The target was an addiction module antidote protein of the HigA family from Advenella, or possibly one domain of it. Its binding site combined the N-terminal loop and the helical stretch after it with a loop and helix from later in the chain.

Target sequence: MMKNHPHPGELLKANIIETSGVYVTEAAARLGVSRTTLSRLLNGRIGVSPDMALRLEKAGLSNARFWMDLQTNYELSKVDLKNLNHVRSLISK

Starting design, a minibinder of 74 residues: MSKRARKTLEFLYYNFGELPSPLSRRLGRAIIRAIRSGGRKRDLKRVRRLARRVLRELGFPRKIAENLVKPLSQ

Folding the sequences together gives this model.
């Protein structure tokens, strides 16, 4: 059970900044987005959109499906299941 | 096991060990085993091997994949 699922931006930060040595401004230019947009993603302020996932794929960082799966796992991990205790089935037998 | 190795195992688990593919699920199980064994050398070696395969299947550049698993080689 996930409790502290990292934001997808943490993986991207590690791949761009710590491994490649590319500055955020350069990475944003290569992705065709504003520096502000990329910075917000790297800091977990926004999620990976489908548009960003395709840009990451085109830039050589895995494939878009991976980034969307990662974003999905992150978002599902943030829902407090206790808030759903009384949801009942819509399916009758 | 070192704090660094534990953090690396958790990072690999959440990013790569919970994906739909069979190889990702095998990696996830190997990571759990490594955590339970306290980082036994053979368990860390299996995690590194499986993680490299998952990252290759996902299309990550080799240099990035090696840097992500490097902390497990202590």
């Amino acid at each position: 059970m996930m409790k502290n699922h990292p934001h997808p931006g943490e993986l991207l930060k590690a791949n761009i900044i710590e491994t490649s040595g590319v500055y955020v401004t350069e990475a944003a230019a290569r992705l065709g987005v504003s520096r502000t947009t990329l910075s917000r993603l790297l800091n977990g302020r926004i999620g990976v959109s489908p548009d960003m996932a395709l840009r990451l794929e085109k830039a050589g960082l895995s494939n878009a499906r991976f980034w969307m799966d990662l974003q999905t796992n992150y978002e599902l991990s943030k829902v407090d299941l206790k808030n759903l205790n009384h949801v009942r089935s819509l399916i009758s037998k | 096991m070192s704090k660094r190795a534990r953090k690396t195992l958790e990072f690999l688990y959440y990013n790569f060990g919970e994906l739909p593919s069979p190889l990702s699920r095998r990696l996830g199980r190997a990571i759990i085993r490594a955590i339970r064994s306290g980082g036994r050398k053979r368990d860390l070696k299996r995690v590194r091997r499986l993680a490299r395969r998952v990252l290759r299947e996902l299309g990550f550049p080799r240099k990035i994949a090696e840097n992500l698993v490097k902390p497990l080689s202590q």

Nothing was measured in the laboratory; all structures and effects on binding were predicted by a model. Each trial made one mutation in the best design so far, called the parent, and was compared with it.

Under L58Q, in the binder's third helix, predicted affinity for the target fell sharply. Leu58 had packed against target Phe66 and made a backbone hydrogen bond to target Ser62. With glutamine in its place, the binder could not be positioned reliably on the target. The fit of leucine against the aromatic ring probably mattered, and a flexible side chain ending in a polar amide was a poor substitute. The starting design remained the parent.

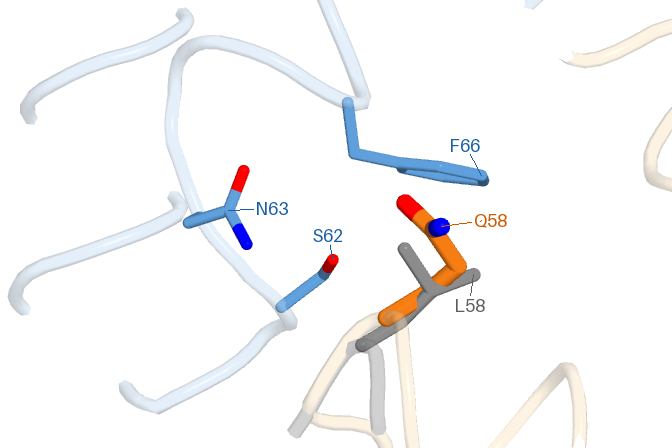
The L58Q mutation is shown with target Ser62, Asn63 and Phe66, with the old side chain in gray, the new one in orange and target residues in blue. These views use one predicted model apiece and draw its polar contacts as dashes; some don't hold up in repeat predictions, and the text doesn't count them.

The G59T variant was predicted to engage the target more strongly than the parent did. Gly59, in the loop after the binder's third helix, had only grazed target Gly60 and Ser62. Threonine kept these marginal contacts and added an equally light one with target Asn63. A small, branched side chain may have steadied the loop or suited this polar edge of the site, but the contacts alone did not explain the gain. Thr59 was carried forward in the new parent.

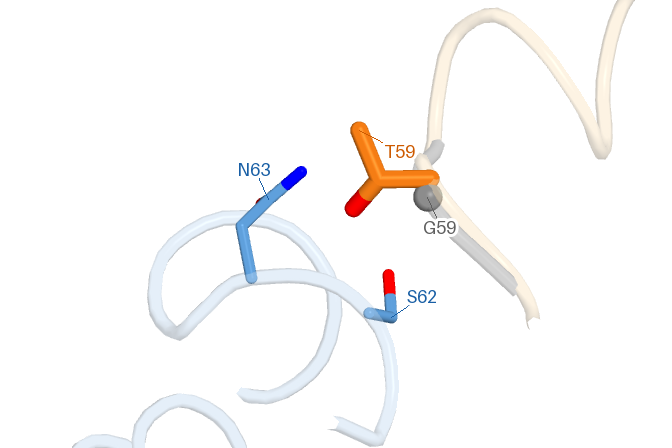
The G59T mutation is shown beside target Ser62 and Asn63.

With L68I in place, in the fourth helix, the binder was expected to bind about as well as before. Leucine and isoleucine both lay against target Asn15, which suggested that this contact tolerated a change in branching. Elsewhere, binder Tyr14 lost its backbone hydrogen bond to target His5 without an evident net cost. The mutation was not kept.

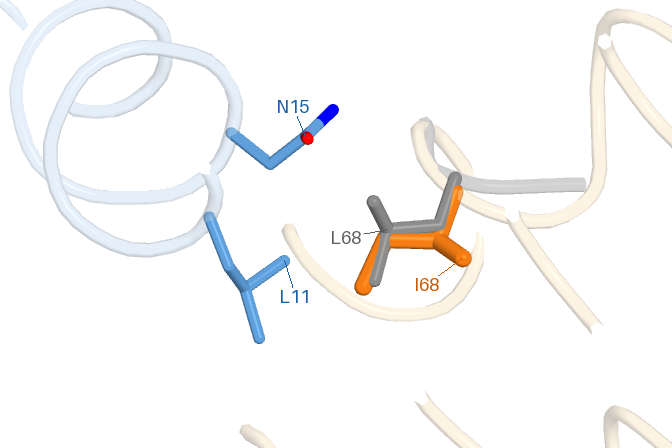
The L68I mutation is shown with target Leu11 and Asn15.

The next trial examined F16V, in the first helix, and modelled binding was greatly diminished. Phe16 had rested against both Leu11 and Phe66 of the target, spanning hydrophobic residues from two helices, whereas valine made no consistent contact. Binder Leu68 picked up target Leu11, but the backbone hydrogen bonds from binder Tyr14 to target His5 and from binder Glu18 to target Asn73 disappeared, as did the packing of binder Pro20 against target Asp69. Valine was probably too short to fill the space, and it was discarded.

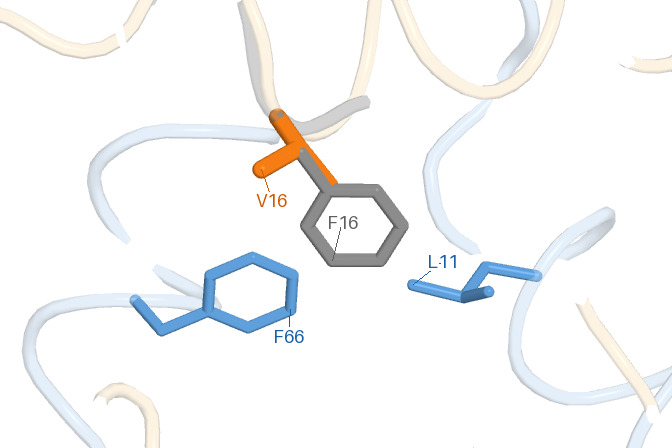
The F16V mutation is shown with target Leu11 and Phe66.

The T59Y variant bound the target less well than the parent in the prediction. Tyrosine brushed the same target residues as threonine had: Gly60, Ser62 and Asn63. Away from this loop, binder Glu18 gained packing and a hydrogen bond with target His5, and binder Asn67 gained a hydrogen bond to target Thr19, while binder Tyr14 lost its backbone bond to His5. These changes offered no clear explanation, although the large ring may have been awkward to accommodate where it found little to pack against. Thr59 was retained.

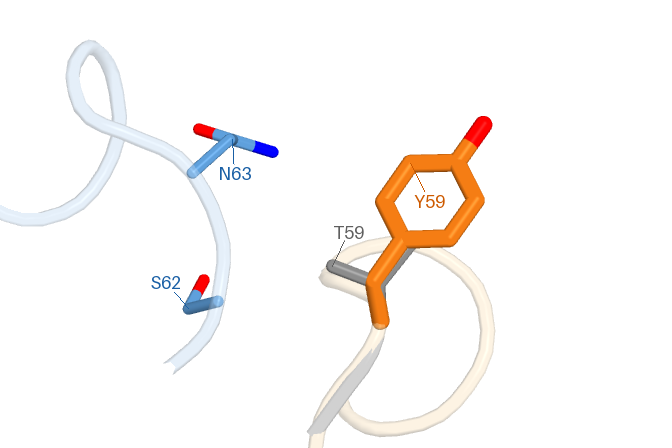
The T59Y mutation is shown beside target Ser62 and Asn63.

Under Y14R, in the first helix, computed affinity went down. Tyr14 had packed against His5 and Pro6 in the target's N-terminal loop and made a backbone hydrogen bond to His5. Arginine kept that bond and the Pro6 contact, but lay against target Met2 instead of His5. Binder Glu18 gained packing and a hydrogen bond with His5, while binder Asn15 lost contact with target Leu11. Aromatic rings pack well against histidine and proline, and the flexible, charged arginine probably reproduced that fit poorly. The parent was unchanged.

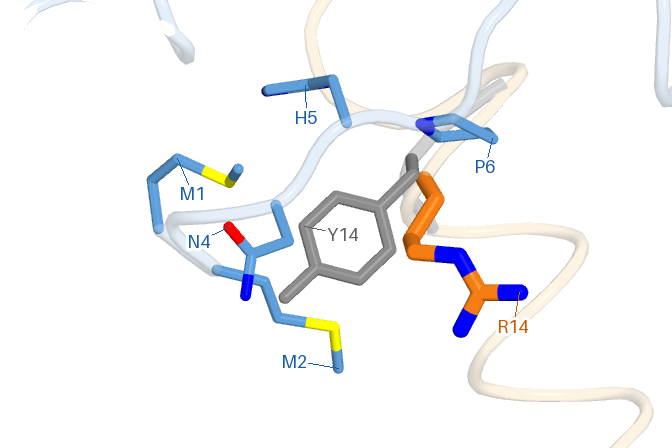
The Y14R mutation is shown with target Met2, Asn4, His5 and Pro6.

The I64S variant was predicted to engage the target about as strongly as the parent did. Ile64, in the fourth helix, had packed against target Ile16, whereas the small, polar serine only skimmed target Asn15 and Thr19. Binder Phe60 and Leu68 both gained contact with target Leu11, which may have offset the loss. The isoleucine thus appeared dispensable, but serine brought no advantage and was not adopted.

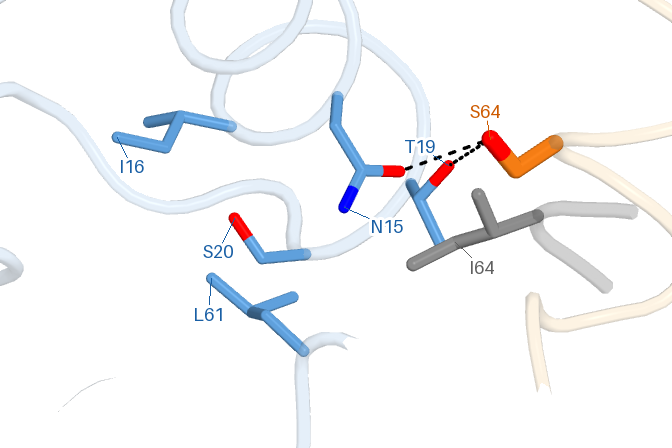
The I64S mutation is shown among target Asn15, Ile16, Thr19, Ser20 and Leu61.

With F60K in place, the binder was expected to bind far worse. Phe60, in the loop between the third and fourth helices, had packed against target Ile16, Ser62 and Phe66. The lysine variant yielded no dependable arrangement of the complex, so its contacts could not be assigned. The likely cause was the exchange of a broad aromatic face for a charged group at a largely hydrophobic patch, where burying a charge is costly. Phe60 stayed.

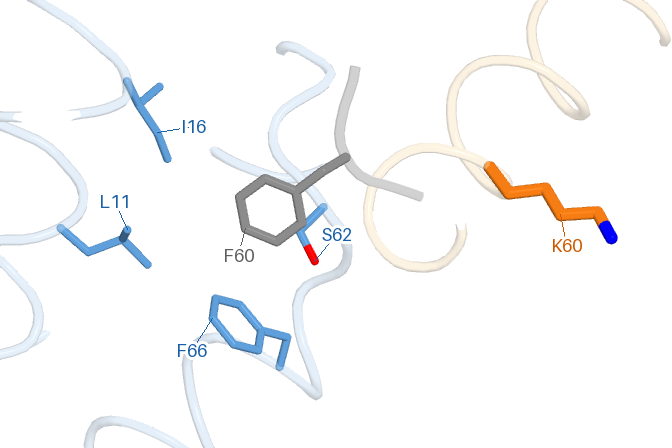
The F60K variant is laid onto the parent's pose, with target Leu11, Ile16, Ser62 and Phe66.

A further trial examined L19Q, in the loop after the first helix, and modelled binding was essentially unaffected. Glutamine lay against target Phe66 as leucine had, perhaps because its methylene groups supplied enough nonpolar surface. Binder Phe11 gained contact with target Glu10, and binder Leu68 with target Leu11. In exchange, binder Glu18 lost its backbone hydrogen bond to target Asn73, and binder Pro20 its packing against target Asp69. The parent kept Leu19.

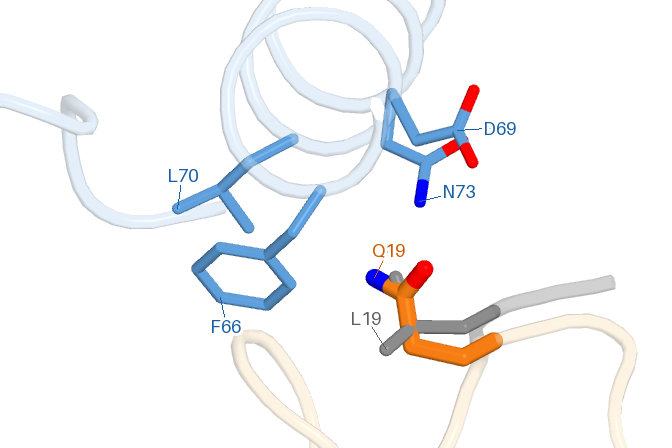
The L19Q mutation is shown with target Phe66, Asp69, Leu70 and Asn73.

The E18D variant, altered in the same loop, bound the target about as well as the parent in the prediction. The backbone hydrogen bond to target Asn73 survived the shortening of the acidic side chain. Aspartate also made a hydrogen bond to target His5, and binder Ile35 came to rest against target Met1. The additions brought no clear benefit, possibly because hydrogen bonds near the surface must compete with water. The mutation was not carried forward.

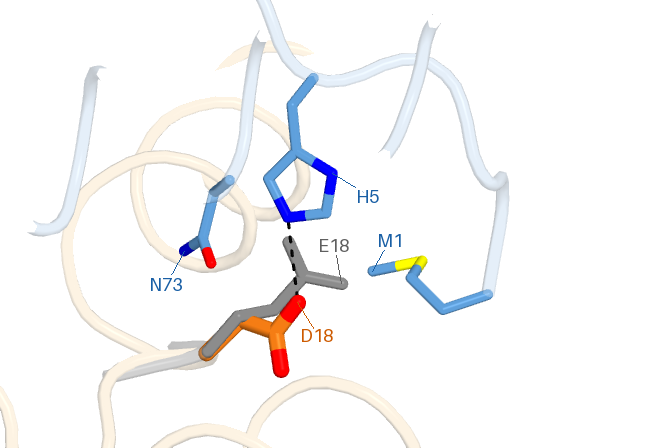
The E18D mutation is shown with target Met1, His5 and Asn73.

Under F16W, predicted affinity dropped steeply. Tryptophan packed against target Leu11 and Phe66 just as phenylalanine had, so the contacts did not account for the loss. Its larger double ring may have fitted badly between the binder's first helix and the target. Together with the valine result, this pointed to a narrow requirement for size and shape that hydrophobicity alone did not meet. Phe16 was retained.

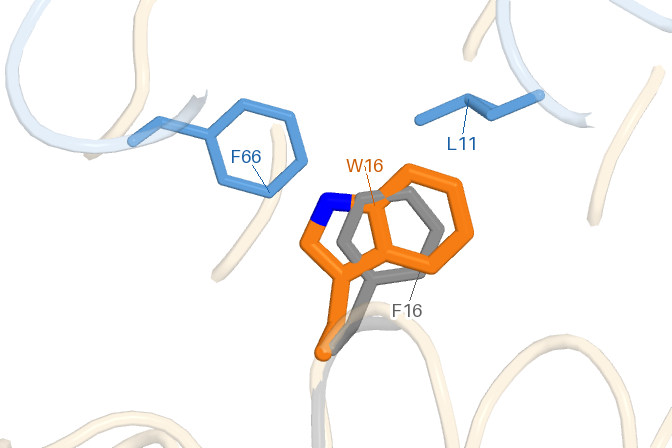
The F16W mutation is shown with target Leu11 and Phe66.

The I64F variant was computed to engage the target less strongly than the parent did. Where isoleucine had reached from the fourth helix to target Ile16, phenylalanine lay against target Leu11 and Asn15. Since serine had also given up the Ile16 packing and had been tolerated, the bulk of the ring seemed a likelier cause than the lost contact. The mutation was dropped.

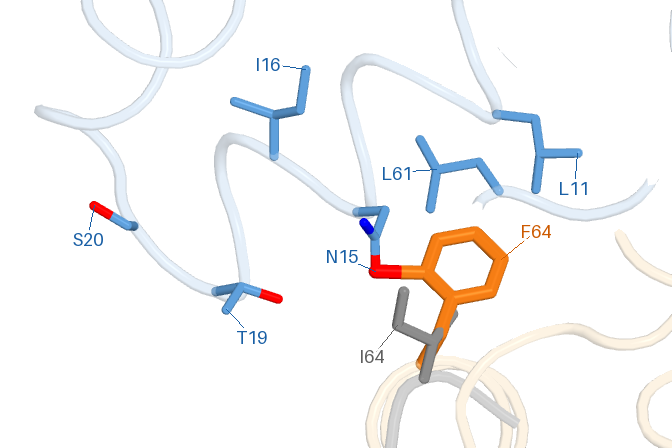
The I64F mutation is shown among target Leu11, Asn15, Ile16 and Thr19.

With I64Y in place, the binder was expected to bind worse than the parent. Tyrosine exchanged the contact with target Ile16 for packing against target Asn15 and Ser20. Its hydroxyl group might have suited those polar neighbors, but no hydrogen bond appeared. Both aromatic residues had fared poorly despite settling differently, which supported the inference that this position had little room for a ring. Ile64 remained.

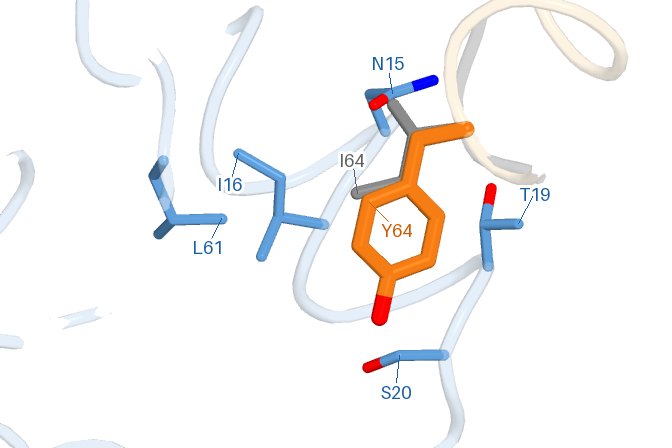
The I64Y mutation is shown among target Asn15, Ile16, Thr19 and Ser20.

Another trial examined L58M, in the third helix, and modelled binding was severely diminished. Methionine preserved both the backbone hydrogen bond to target Ser62 and the packing against target Phe66, and binder Glu18 gained a hydrogen bond to target His5. The contacts therefore left the result unexplained. Methionine and glutamine differ in polarity, but both are longer and more flexible than leucine, so its compact, branched shape may have been what counted. Leu58 was kept.

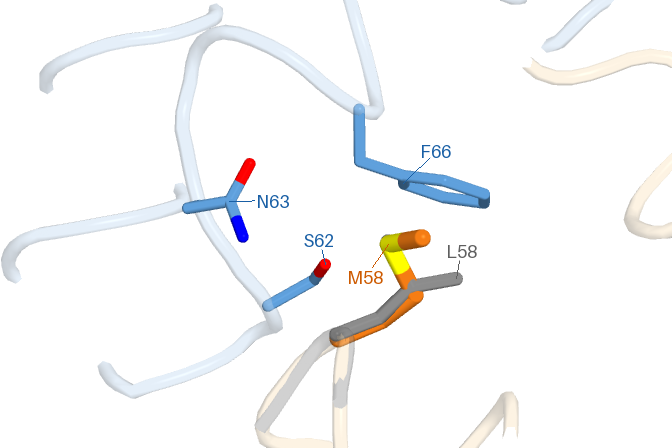
The L58M mutation is shown with target Ser62, Asn63 and Phe66.

The F11R variant bound the target better than the parent in the prediction. Phe11, in the binder's first helix, had rested against target Leu11 and Asn15. Arginine instead packed against target Pro6 and Glu10 and formed a salt bridge with Glu10. The gain plausibly came from pairing a positive charge with this acidic residue while the long side chain still provided surface for packing. Arg11 joined Thr59 in the new parent.

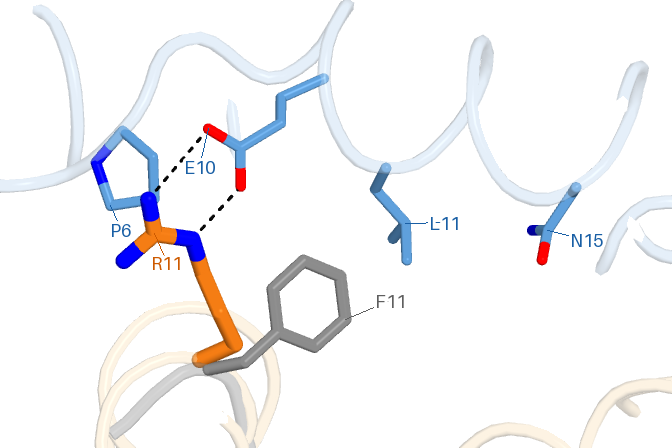
The F11R mutation is shown with target Pro6, Glu10, Leu11 and Asn15.

Under Y14Q, computed affinity declined. In this parent, Tyr14 of the first helix lay along target Asn4, His5 and Pro6. Glutamine kept the backbone hydrogen bond to His5 and added a hydrogen bond to the backbone of Asn4, but packed only against Pro6. In the fourth helix, binder Ile64 shifted from target Asn15 to Ile16, and binder Leu68 took up the contact with Asn15. As with arginine, the polar replacement apparently could not make up for the lost packing of the ring against His5. The mutation was rejected.

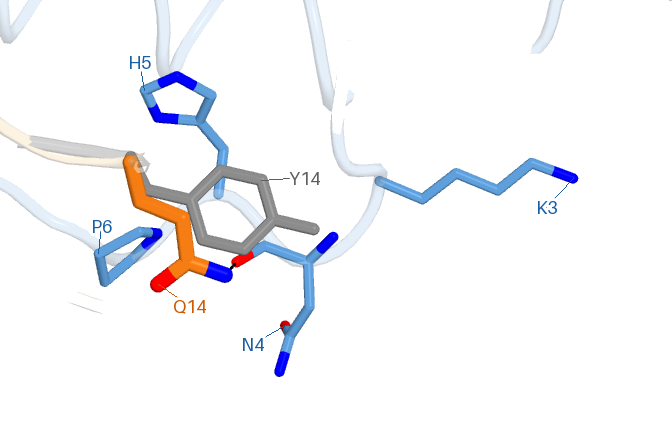
The Y14Q mutation is shown with target Lys3, Asn4, His5 and Pro6.

The best design overall carried G59T and F11R. It was predicted to bind far better than the starting design, and its interface was modelled with confidence.

Final design: MSKRARKTLERLYYNFGELPSPLSRRLGRAIIRAIRSGGRKRDLKRVRRLARRVLRELTFPRKIAENLVKPLSQ

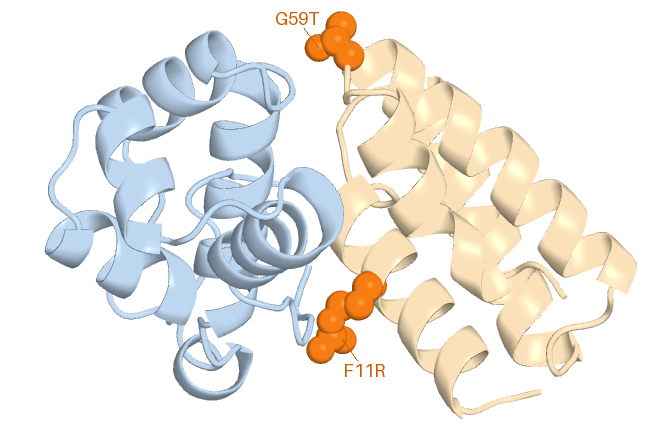
The whole final complex is shown with the target in pale blue, the binder in pale orange and the side chains that differ from the start as orange spheres.

The predictions favored a binder that covered the hydrophobic patch around target Leu11 and Phe66 with closely fitting side chains: phenylalanine at binder positions 16 and 60, and leucine at 58. Around this core, they favored tyrosine at 14 against the target's N-terminal loop, arginine at 11 to pair with target Glu10, and threonine rather than glycine or tyrosine at 59. Binder positions 18, 19, 64 and 68 were more permissive, accepting aspartate, glutamine, serine and isoleucine, respectively, without clear gain or loss. The changes to avoid were a smaller or larger side chain at 16, a flexible substitute at 58, a positive charge at 60, loss of the ring at 14 and addition of a ring at 64. At the core, predicted binding appeared to depend on side-chain shape, since even hydrophobic replacements that kept the same partners fared much worse.